Side-chain swaps in a minibinder against a HicB family protein

The target is a predicted nuclease of the RNase H fold, HicB family, from Gammaproteobacteria.

Target sequence: MKYPVMIKTVSDGYECSAPDIVGCMVLASGIESGLDKLEIAVEEHLQILAEYGESIPRASNIDTQRVNHPSPAIVWAVIDIDITPFLGKSHKINVTLPELLIKKIDDCVSRNSNYTTRSGFIAQACINELTKKTYD

Starting binder: GRFRPSERRAYRNSLRFARIALEEGGSEDEAQEVLAQTLRLLGKRSSSFRDISPDDPDALDALEAYVNQ

In silico complex, binder last:
């Protein structure tokens, strides 16, 4: 999931934060190290949310964030976080899908090395839908 | 139970954000959002936080004391 990042210059370096992730902020002497530290901080925060059964925050649109935080002193970046580890353990469930859709999924799985199983395809499609950008 | 090191870091990081926002001219709304989330998460761990409002002027101090023990 691609989270917007605000980078602010402060007296001793940079303050890097992810506005979609409540209270997630780090201090660093450089922008690149700030982004690396923020990635770790985000992953640690998401791990707590997952352990307590909380929803993973949806990433907002970076252009919307820039409008809401119009300061010219803010440098904007994007970090890409793999949220799959924070979605919990796998469980078997029974679902009913249209027969033609199942065939299309199976055809795609058989032709594409990026998918290993029907359930793998479905899980990735659900992750993509849940992490989809929302324009209001 | 005690916090794992990574868990304590995440809570300390969030509470530092809230303190900066309240004391150094940041957004009071953002600070309150952090306090609300932290109280909700820690309320699942300790009943002491289930009755504390994010608006409580002592909420931040209570949360910091709990996380730093």
């Amino acid at each position: 999931m691609k989270y917007p990042v605000m980078i602010k210059t402060v007296s001793d370096g940079y303050e890097c934060s992810a506005p979609d992730i409540v209270g997630c902020m780090v201090l660093a002497s450089g922008i690149e190290s700030g982004l690396d530290k923020l990635e770790i901080a985000v992953e640690e925060h998401l791990q707590i949310l997952a352990e307590y059964g909380e929803s993973i925050p949806r990433a907002s649109n970076i252009d919307t964030q820039r409008v809401n935080h119009p300061s010219p002193a803010i440098v904007w970046a994007v970090i890409d976080i793999d949220i799959t580890p924070f979605l919990g353990k796998s469980h078997k469930i029974n679902v009913t899908l249209p027969e033609l859709l199942i065939k299309k999924i199976d055809d795609c799985v058989s032709r594409n090395s990026n998918y290993t199983t029907r359930s793998g395809f479905i899980a990735q499609a659900c992750i993509n839908e849940l992490t989809k950008k929302t324009y209001d | 139970g005690r916090f794992r090191p990574s868990e304590r870091r995440a809570y300390r990081n969030s509470l530092r954000f809230a303190r900066i926002a309240l004391e150094e001219g940041g957004s009071e709304d953002e600070a309150q959002e952090v306090l609300a989330q932290t109280l909700r998460l820690l309320g699942k761990r300790s009943s002491s936080f289930r009755d504390i409002s994010p608006d409580d002027p002592d909420a931040l101090d209570a949360l910091e004391a709990y996380v730093n023990q």

All structures and changes in binding described here come from a computer model that rates predicted interfaces, not from measurement.

Step 1 applies N13F/E33H to the starting binder, our first template. The binder's Asn13 hydrogen bonds to the backbone of target Met25, and its Glu33 rests against target Val22. The variant comes out far behind in the prediction. It has no reliable pose; phenylalanine cannot make the backbone bond, but either swap could be responsible.

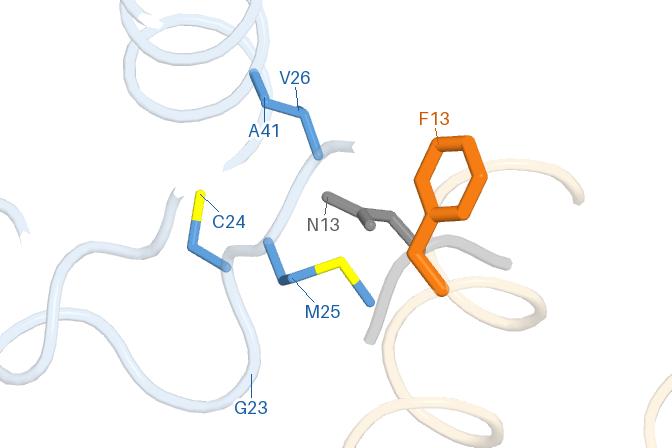
N13F laid onto the template's pose, with the old side chain gray, the new one orange, and target residues including Met25 and Ala41 blue. The close-ups each come from a single predicted structure, whose polar contacts are dashed; the description keeps to bonds found in a majority of the models.

Step 2, N13L/R16Q, replaces the same asparagine along with binder Arg16, which only grazes target Met25 and Leu27. It scores far below the template. Again the binder cannot be placed with confidence, perhaps because leucine also gives up the backbone bond.

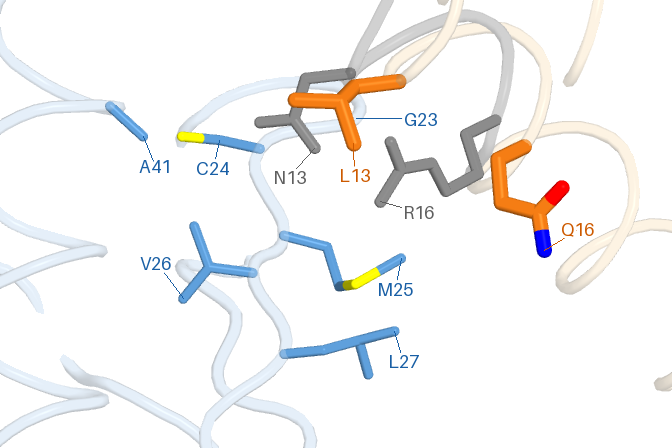
N13L/R16Q laid onto the template's pose, near target Met25 and Leu27.

Step 3 is Q37R/R45S. Binder Gln37 touches target Val22 and hydrogen bonds to target His45, while binder Arg45 hydrogen bonds to target Tyr52. The prediction puts the pair far behind. With no trustworthy pose, loss of those bonds is only a plausible explanation.

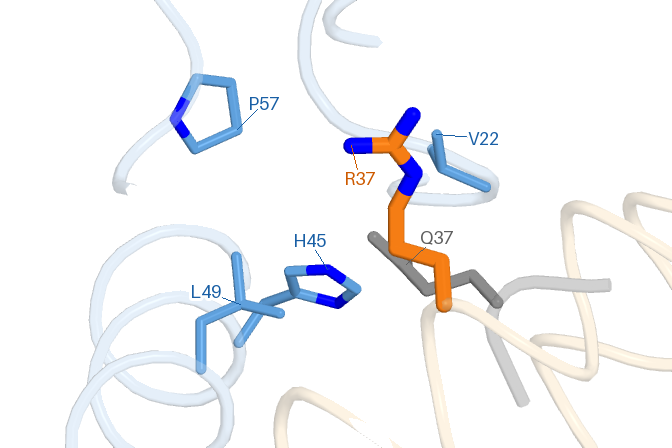
Q37R laid onto the template's pose, near target Val22, His45 and Leu49.

In step 4, A10Q/E30H changes binder Ala10, which lies against target Glu44 and Ile48, and binder Glu30, which has no lasting contact. This scores below the template. The pose is uncertain, though glutamine may be too large for the space alanine occupies.

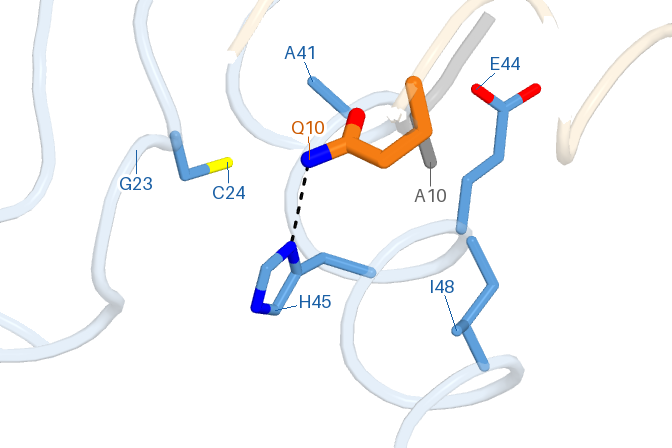
A10Q with target Glu44, His45 and Ile48.

Step 5, N13R/E33K, returns to the binder residues that meet the target's Met25 backbone and Val22. It comes out far ahead in the prediction and becomes the template. Arg13 lies against target Met25 and Ala41 and forms a salt bridge with target Glu44, while Lys33 only brushes target Val22. Arginine's long stem and charged tip probably suit a nonpolar patch beside an acid, though the two swaps are not separated.

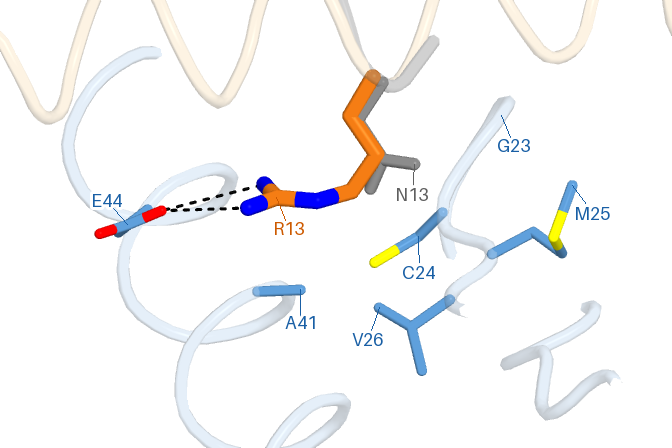
N13R with target Met25, Ala41 and Glu44.

Step 6 tries E7Y/L41D. Binder Glu7 touches the target's Ile48, hydrogen bonds to its Tyr52 and sits near the like charge of its Glu51. Binder Leu41 nestles among target Leu49, Tyr52 and Glu54. The result scores far below the template, with no dependable pose. Aspartate at 41 would put a negative charge against nonpolar side chains and another acid, a likely penalty.

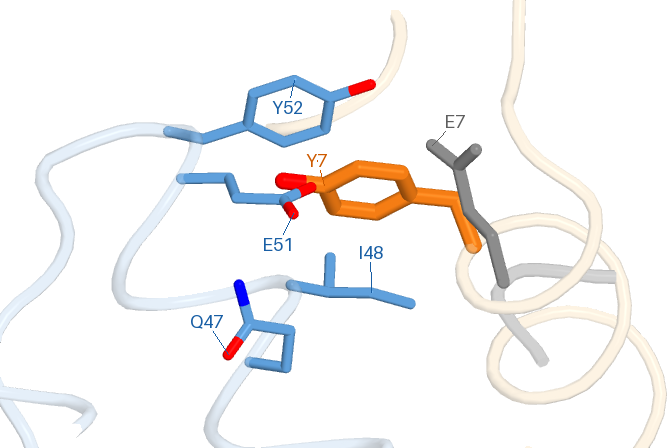
E7Y laid onto the template's pose, near target Ile48, Glu51 and Tyr52.

In step 7, F17L/R45Y, binder Phe17 starts out covering target Gly23 and Met25, and binder Arg45 both touches and hydrogen bonds to target Tyr52. The variant falls behind in the prediction. Leu17 keeps the same partners, and Tyr45 touches Tyr52 without the bond. Other contacts shift both ways, including loss of the bond from binder Gln37 to target His45, so the cause is unclear.

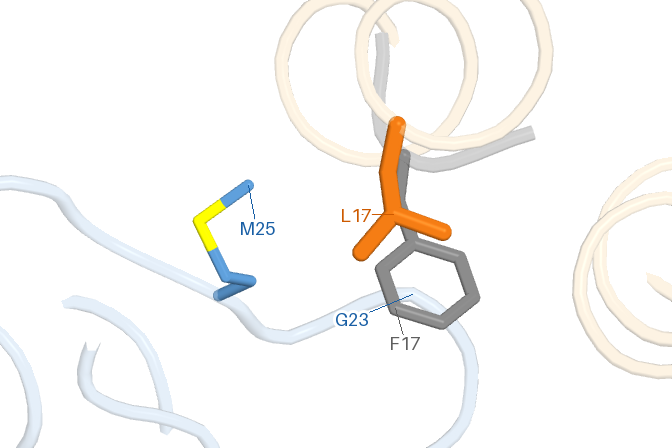
F17L with target Gly23 and Met25.

Step 8, E7Q/R13N, neutralizes binder Glu7 near target Glu51 and replaces binder Arg13, the partner of target Met25, Ala41 and Glu44. It scores far below the template. Gln7 now hydrogen bonds to Glu51, and Asn13 returns to the Met25 backbone. Losing the arginine seems to outweigh any relief of repulsion, and since binder Lys33 remains, this points to Arg13 as the likelier source of the gain in step 5.

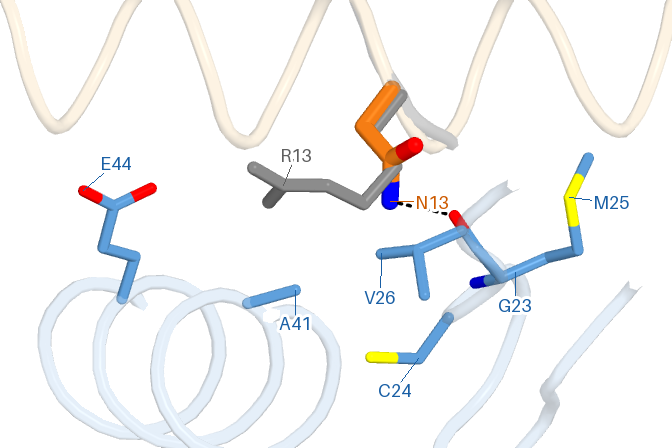
R13N with target Met25, Ala41 and Glu44.

Step 9 brings Y11F/G43A. Binder Tyr11 leans on target Ile48, and binder Gly43 makes no consistent contact. The design scores above the template and takes its place. Phe11 reaches target Tyr52 as well as Ile48, while Ala43 stays out of the interface. A ring without its hydroxyl may suit this nonpolar surface, and alanine may steady the binder's second helix; either could explain the gain.

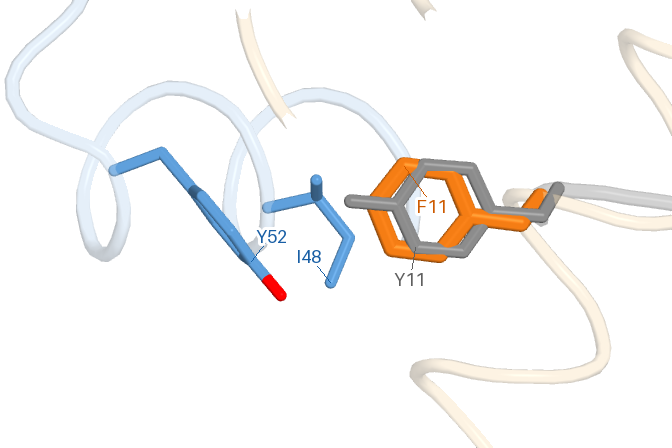
Y11F with target Ile48 and Tyr52.

Step 10, R13N/R40L, changes two binder arginines. Arg13 touches target Ala41 and pairs with target Glu44, and Arg40 lies along target Glu54 in a salt bridge. In the prediction, this comes out far behind. Asn13 bonds to the target's Met25 backbone and Leu40 still touches Glu54, but neither can pair with an acid by charge, which is probably the cost.

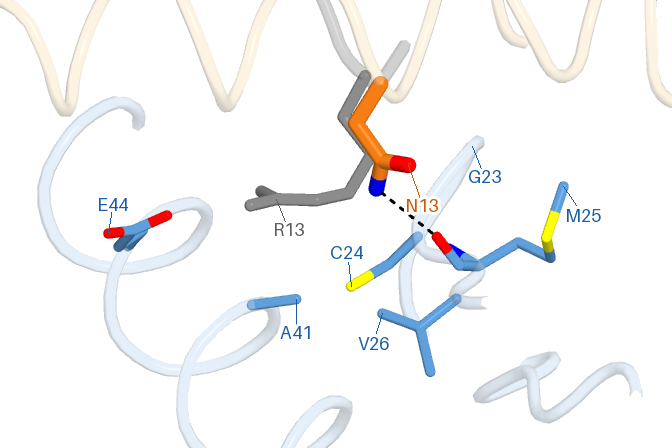
R13N beside target Met25, Ala41 and Glu44.

Step 11, E7A/R13N, combines the same swap at 13 with shortening binder Glu7, which contacts target Ile48 and Tyr52 close to target Glu51. It scores below the template. Ala7 hardly reaches the target, Asn13 again bonds to the backbone, and binder Arg45 moves its hydrogen bond from Tyr52 to the Glu51 backbone. Removing the like charge apparently does not make up for the missing arginine.

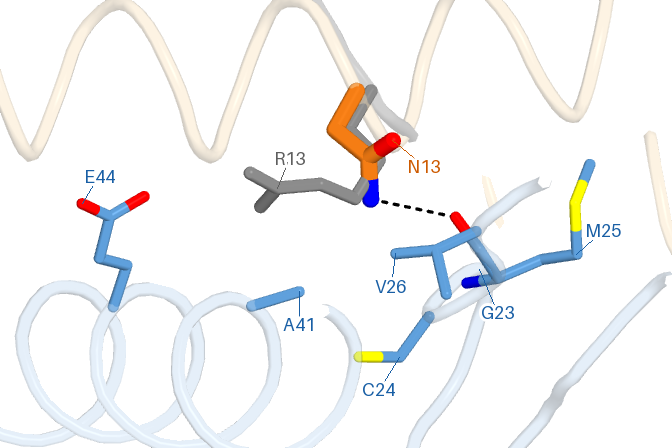
R13N among target Gly23, Met25 and Glu44.

For step 12 the swaps are V34E/R40N. Binder Val34 sits on target Val22, and binder Arg40 pairs with target Glu54. The prediction leaves this design far behind. Glu34 lies against target Val22 and Gly23, Asn40 offers Glu54 only a hydrogen bond, and binder Gln37 loses hold of target Val22 and His45. Both the charge on a nonpolar patch and the lost salt bridge may hurt.

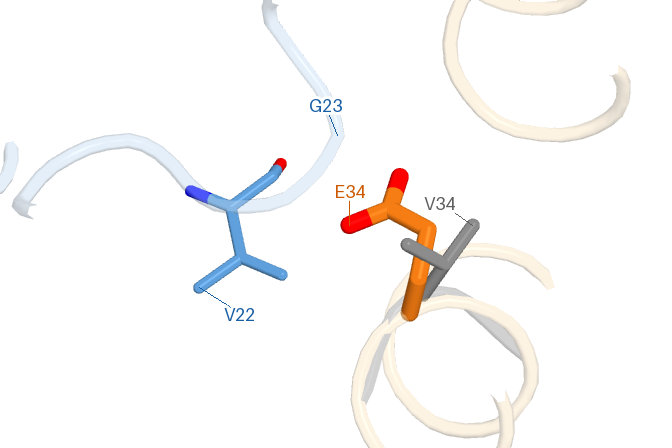
V34E with target Val22 and Gly23.

Step 13 makes R9K/L41R. Binder Arg9 forms a salt bridge with target Glu44, and binder Leu41 contacts target Leu49, Tyr52 and Glu54. The variant scores far below the template. Lys9 keeps its bridge. Arg41 gains one with Glu54 and reaches target Ile48, but leaves Leu49, and binder Gln37, Arg40 and Lys44 all lose contacts. The new charge pair probably cannot repay the disturbed packing.

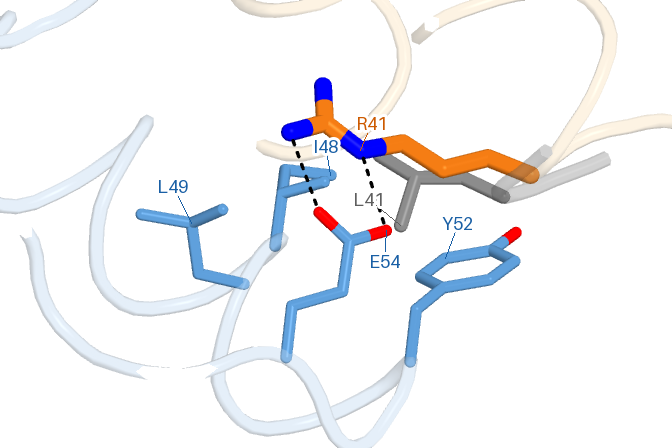
L41R with target Ile48, Leu49, Tyr52 and Glu54.

Step 14, F17Y/V34I, enlarges binder Phe17, on target Gly23 and Met25, and binder Val34, on target Val22. It comes out about level in the prediction, so the template stays. Tyr17 keeps the ring's partners and Ile34 adds Gly23, with other contacts gained and lost elsewhere. This patch appears to tolerate conservative changes.

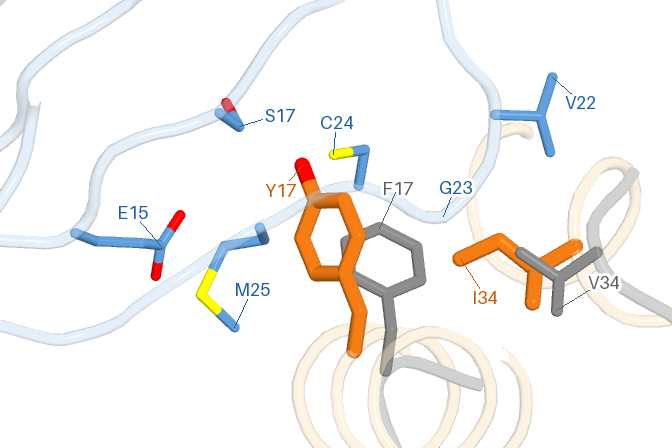
F17Y/V34I with target Val22, Gly23 and Met25.

In step 15, A10L/F11S, binder Ala10 begins against target Glu44 and binder Phe11 against target Ile48 and Tyr52. The pair scores far below the template and yields no convincing pose. Leucine may crowd position 10, as glutamine perhaps does in step 4, and serine is unlikely to replace the ring's packing.

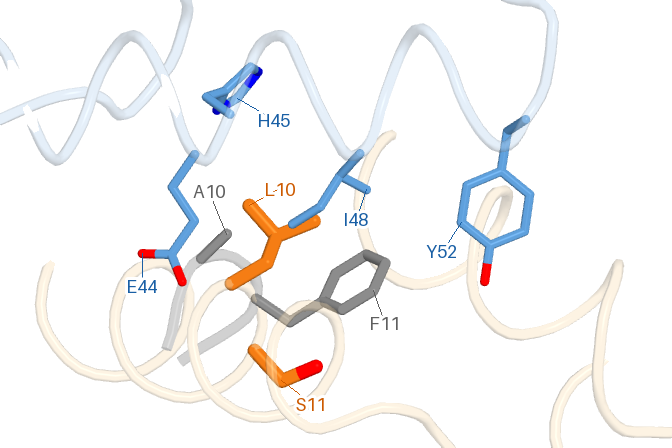
A10L/F11S with target Glu44, Ile48 and Tyr52.

Step 16 is S6Y/R13I. Binder Ser6 touches target Glu44, and binder Arg13 pairs with that acid while resting on target Ala41. This comes out behind in the prediction. Tyr6 spreads over target Glu44, Gln47 and Glu51, hydrogen bonding to Glu51, and Ile13 touches target His45. The added contacts seem not to compensate for the lost salt bridge.

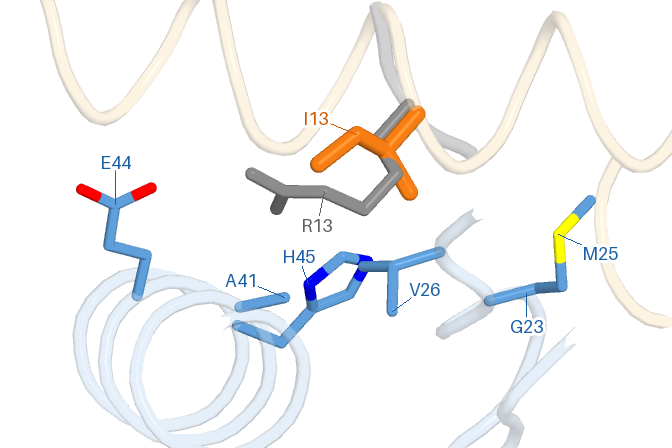
R13I with target Ala41, Glu44 and His45.

Step 17, L41V/K44R, alters binder Leu41, among target Leu49, Tyr52 and Glu54, and binder Lys44, which touches Tyr52, bonds to its backbone and pairs with Glu54. The design scores below the template. Val41 reaches only Tyr52, and Arg44 keeps the Tyr52 contacts without the salt bridge. Valine's shorter reach, the lost charge pair or both may be responsible.

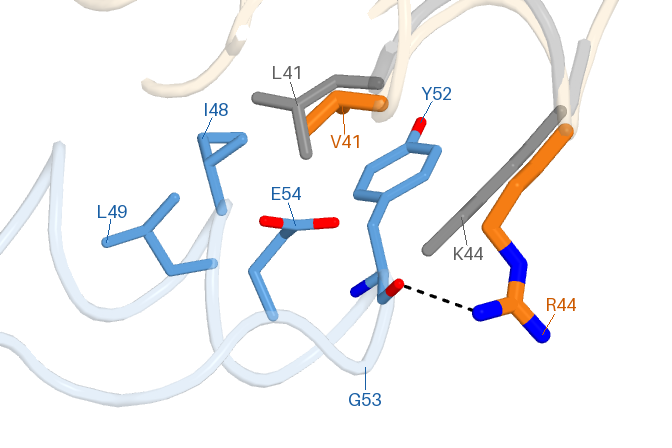
L41V/K44R with target Leu49, Tyr52 and Glu54.

Step 18 introduces F17L/Q37L. Binder Phe17 covers target Gly23 and Met25, and binder Gln37 touches target Val22 and bonds to target His45. The variant scores about even with the template and is not carried forward. Leu17 keeps its partners, while Leu37 trades the His45 bond for packing against target Leu49, possibly a fair exchange. This hints that R45Y is the costlier swap in step 7, unless Leu37 masks a loss here.

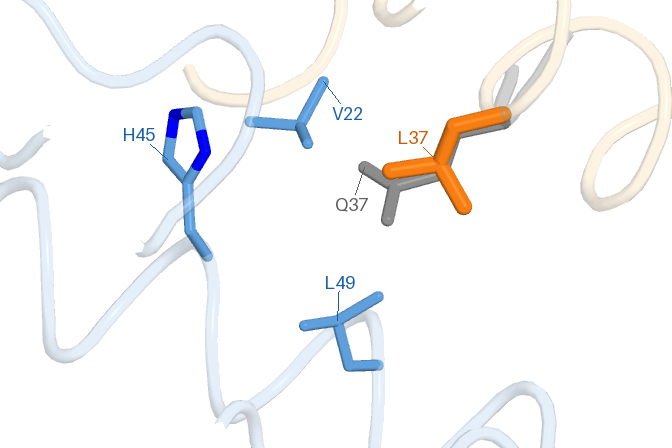
Q37L with target Val22, His45 and Leu49.

The best design is the template from step 9, carrying Y11F/N13R/E33K/G43A. It comes out far ahead of the start in the prediction, with a confidently modelled interface.

Final binder: GRFRPSERRAFRRSLRFARIALEEGGSEDEAQKVLAQTLRLLAKRSSSFRDISPDDPDALDALEAYVNQ

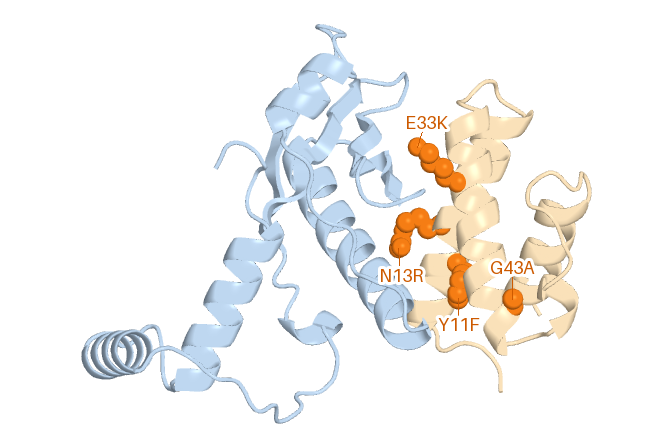
The final complex, with the target pale blue, the binder pale orange and the side chains changed by Y11F/N13R/E33K/G43A as orange spheres.

The predictions favor a binder that covers the target's nonpolar residues and meets the neighboring acids with positive charges, although the paired swaps leave each position's role an inference. On the binder's first helix, they favor arginine at 13, joining Arg9 at target Glu44, a small residue at 10, and phenylalanine at 11 against target Ile48 and Tyr52. On the second, they favor leucine at 41 against target Leu49 and Tyr52, with binder Arg40 and Lys44 at target Glu54 and binder Arg45 at Tyr52.

Binder positions 17, 34 and 37, facing target Val22, Gly23 and Met25, appear to accept more than one uncharged side chain that packs well. The changes to avoid, by these predictions, are giving up arginine at 13 or 40, adding bulk at 10, removing the ring at 11, shortening the leucine at 41, and placing an acid at 34 or either charge at 41.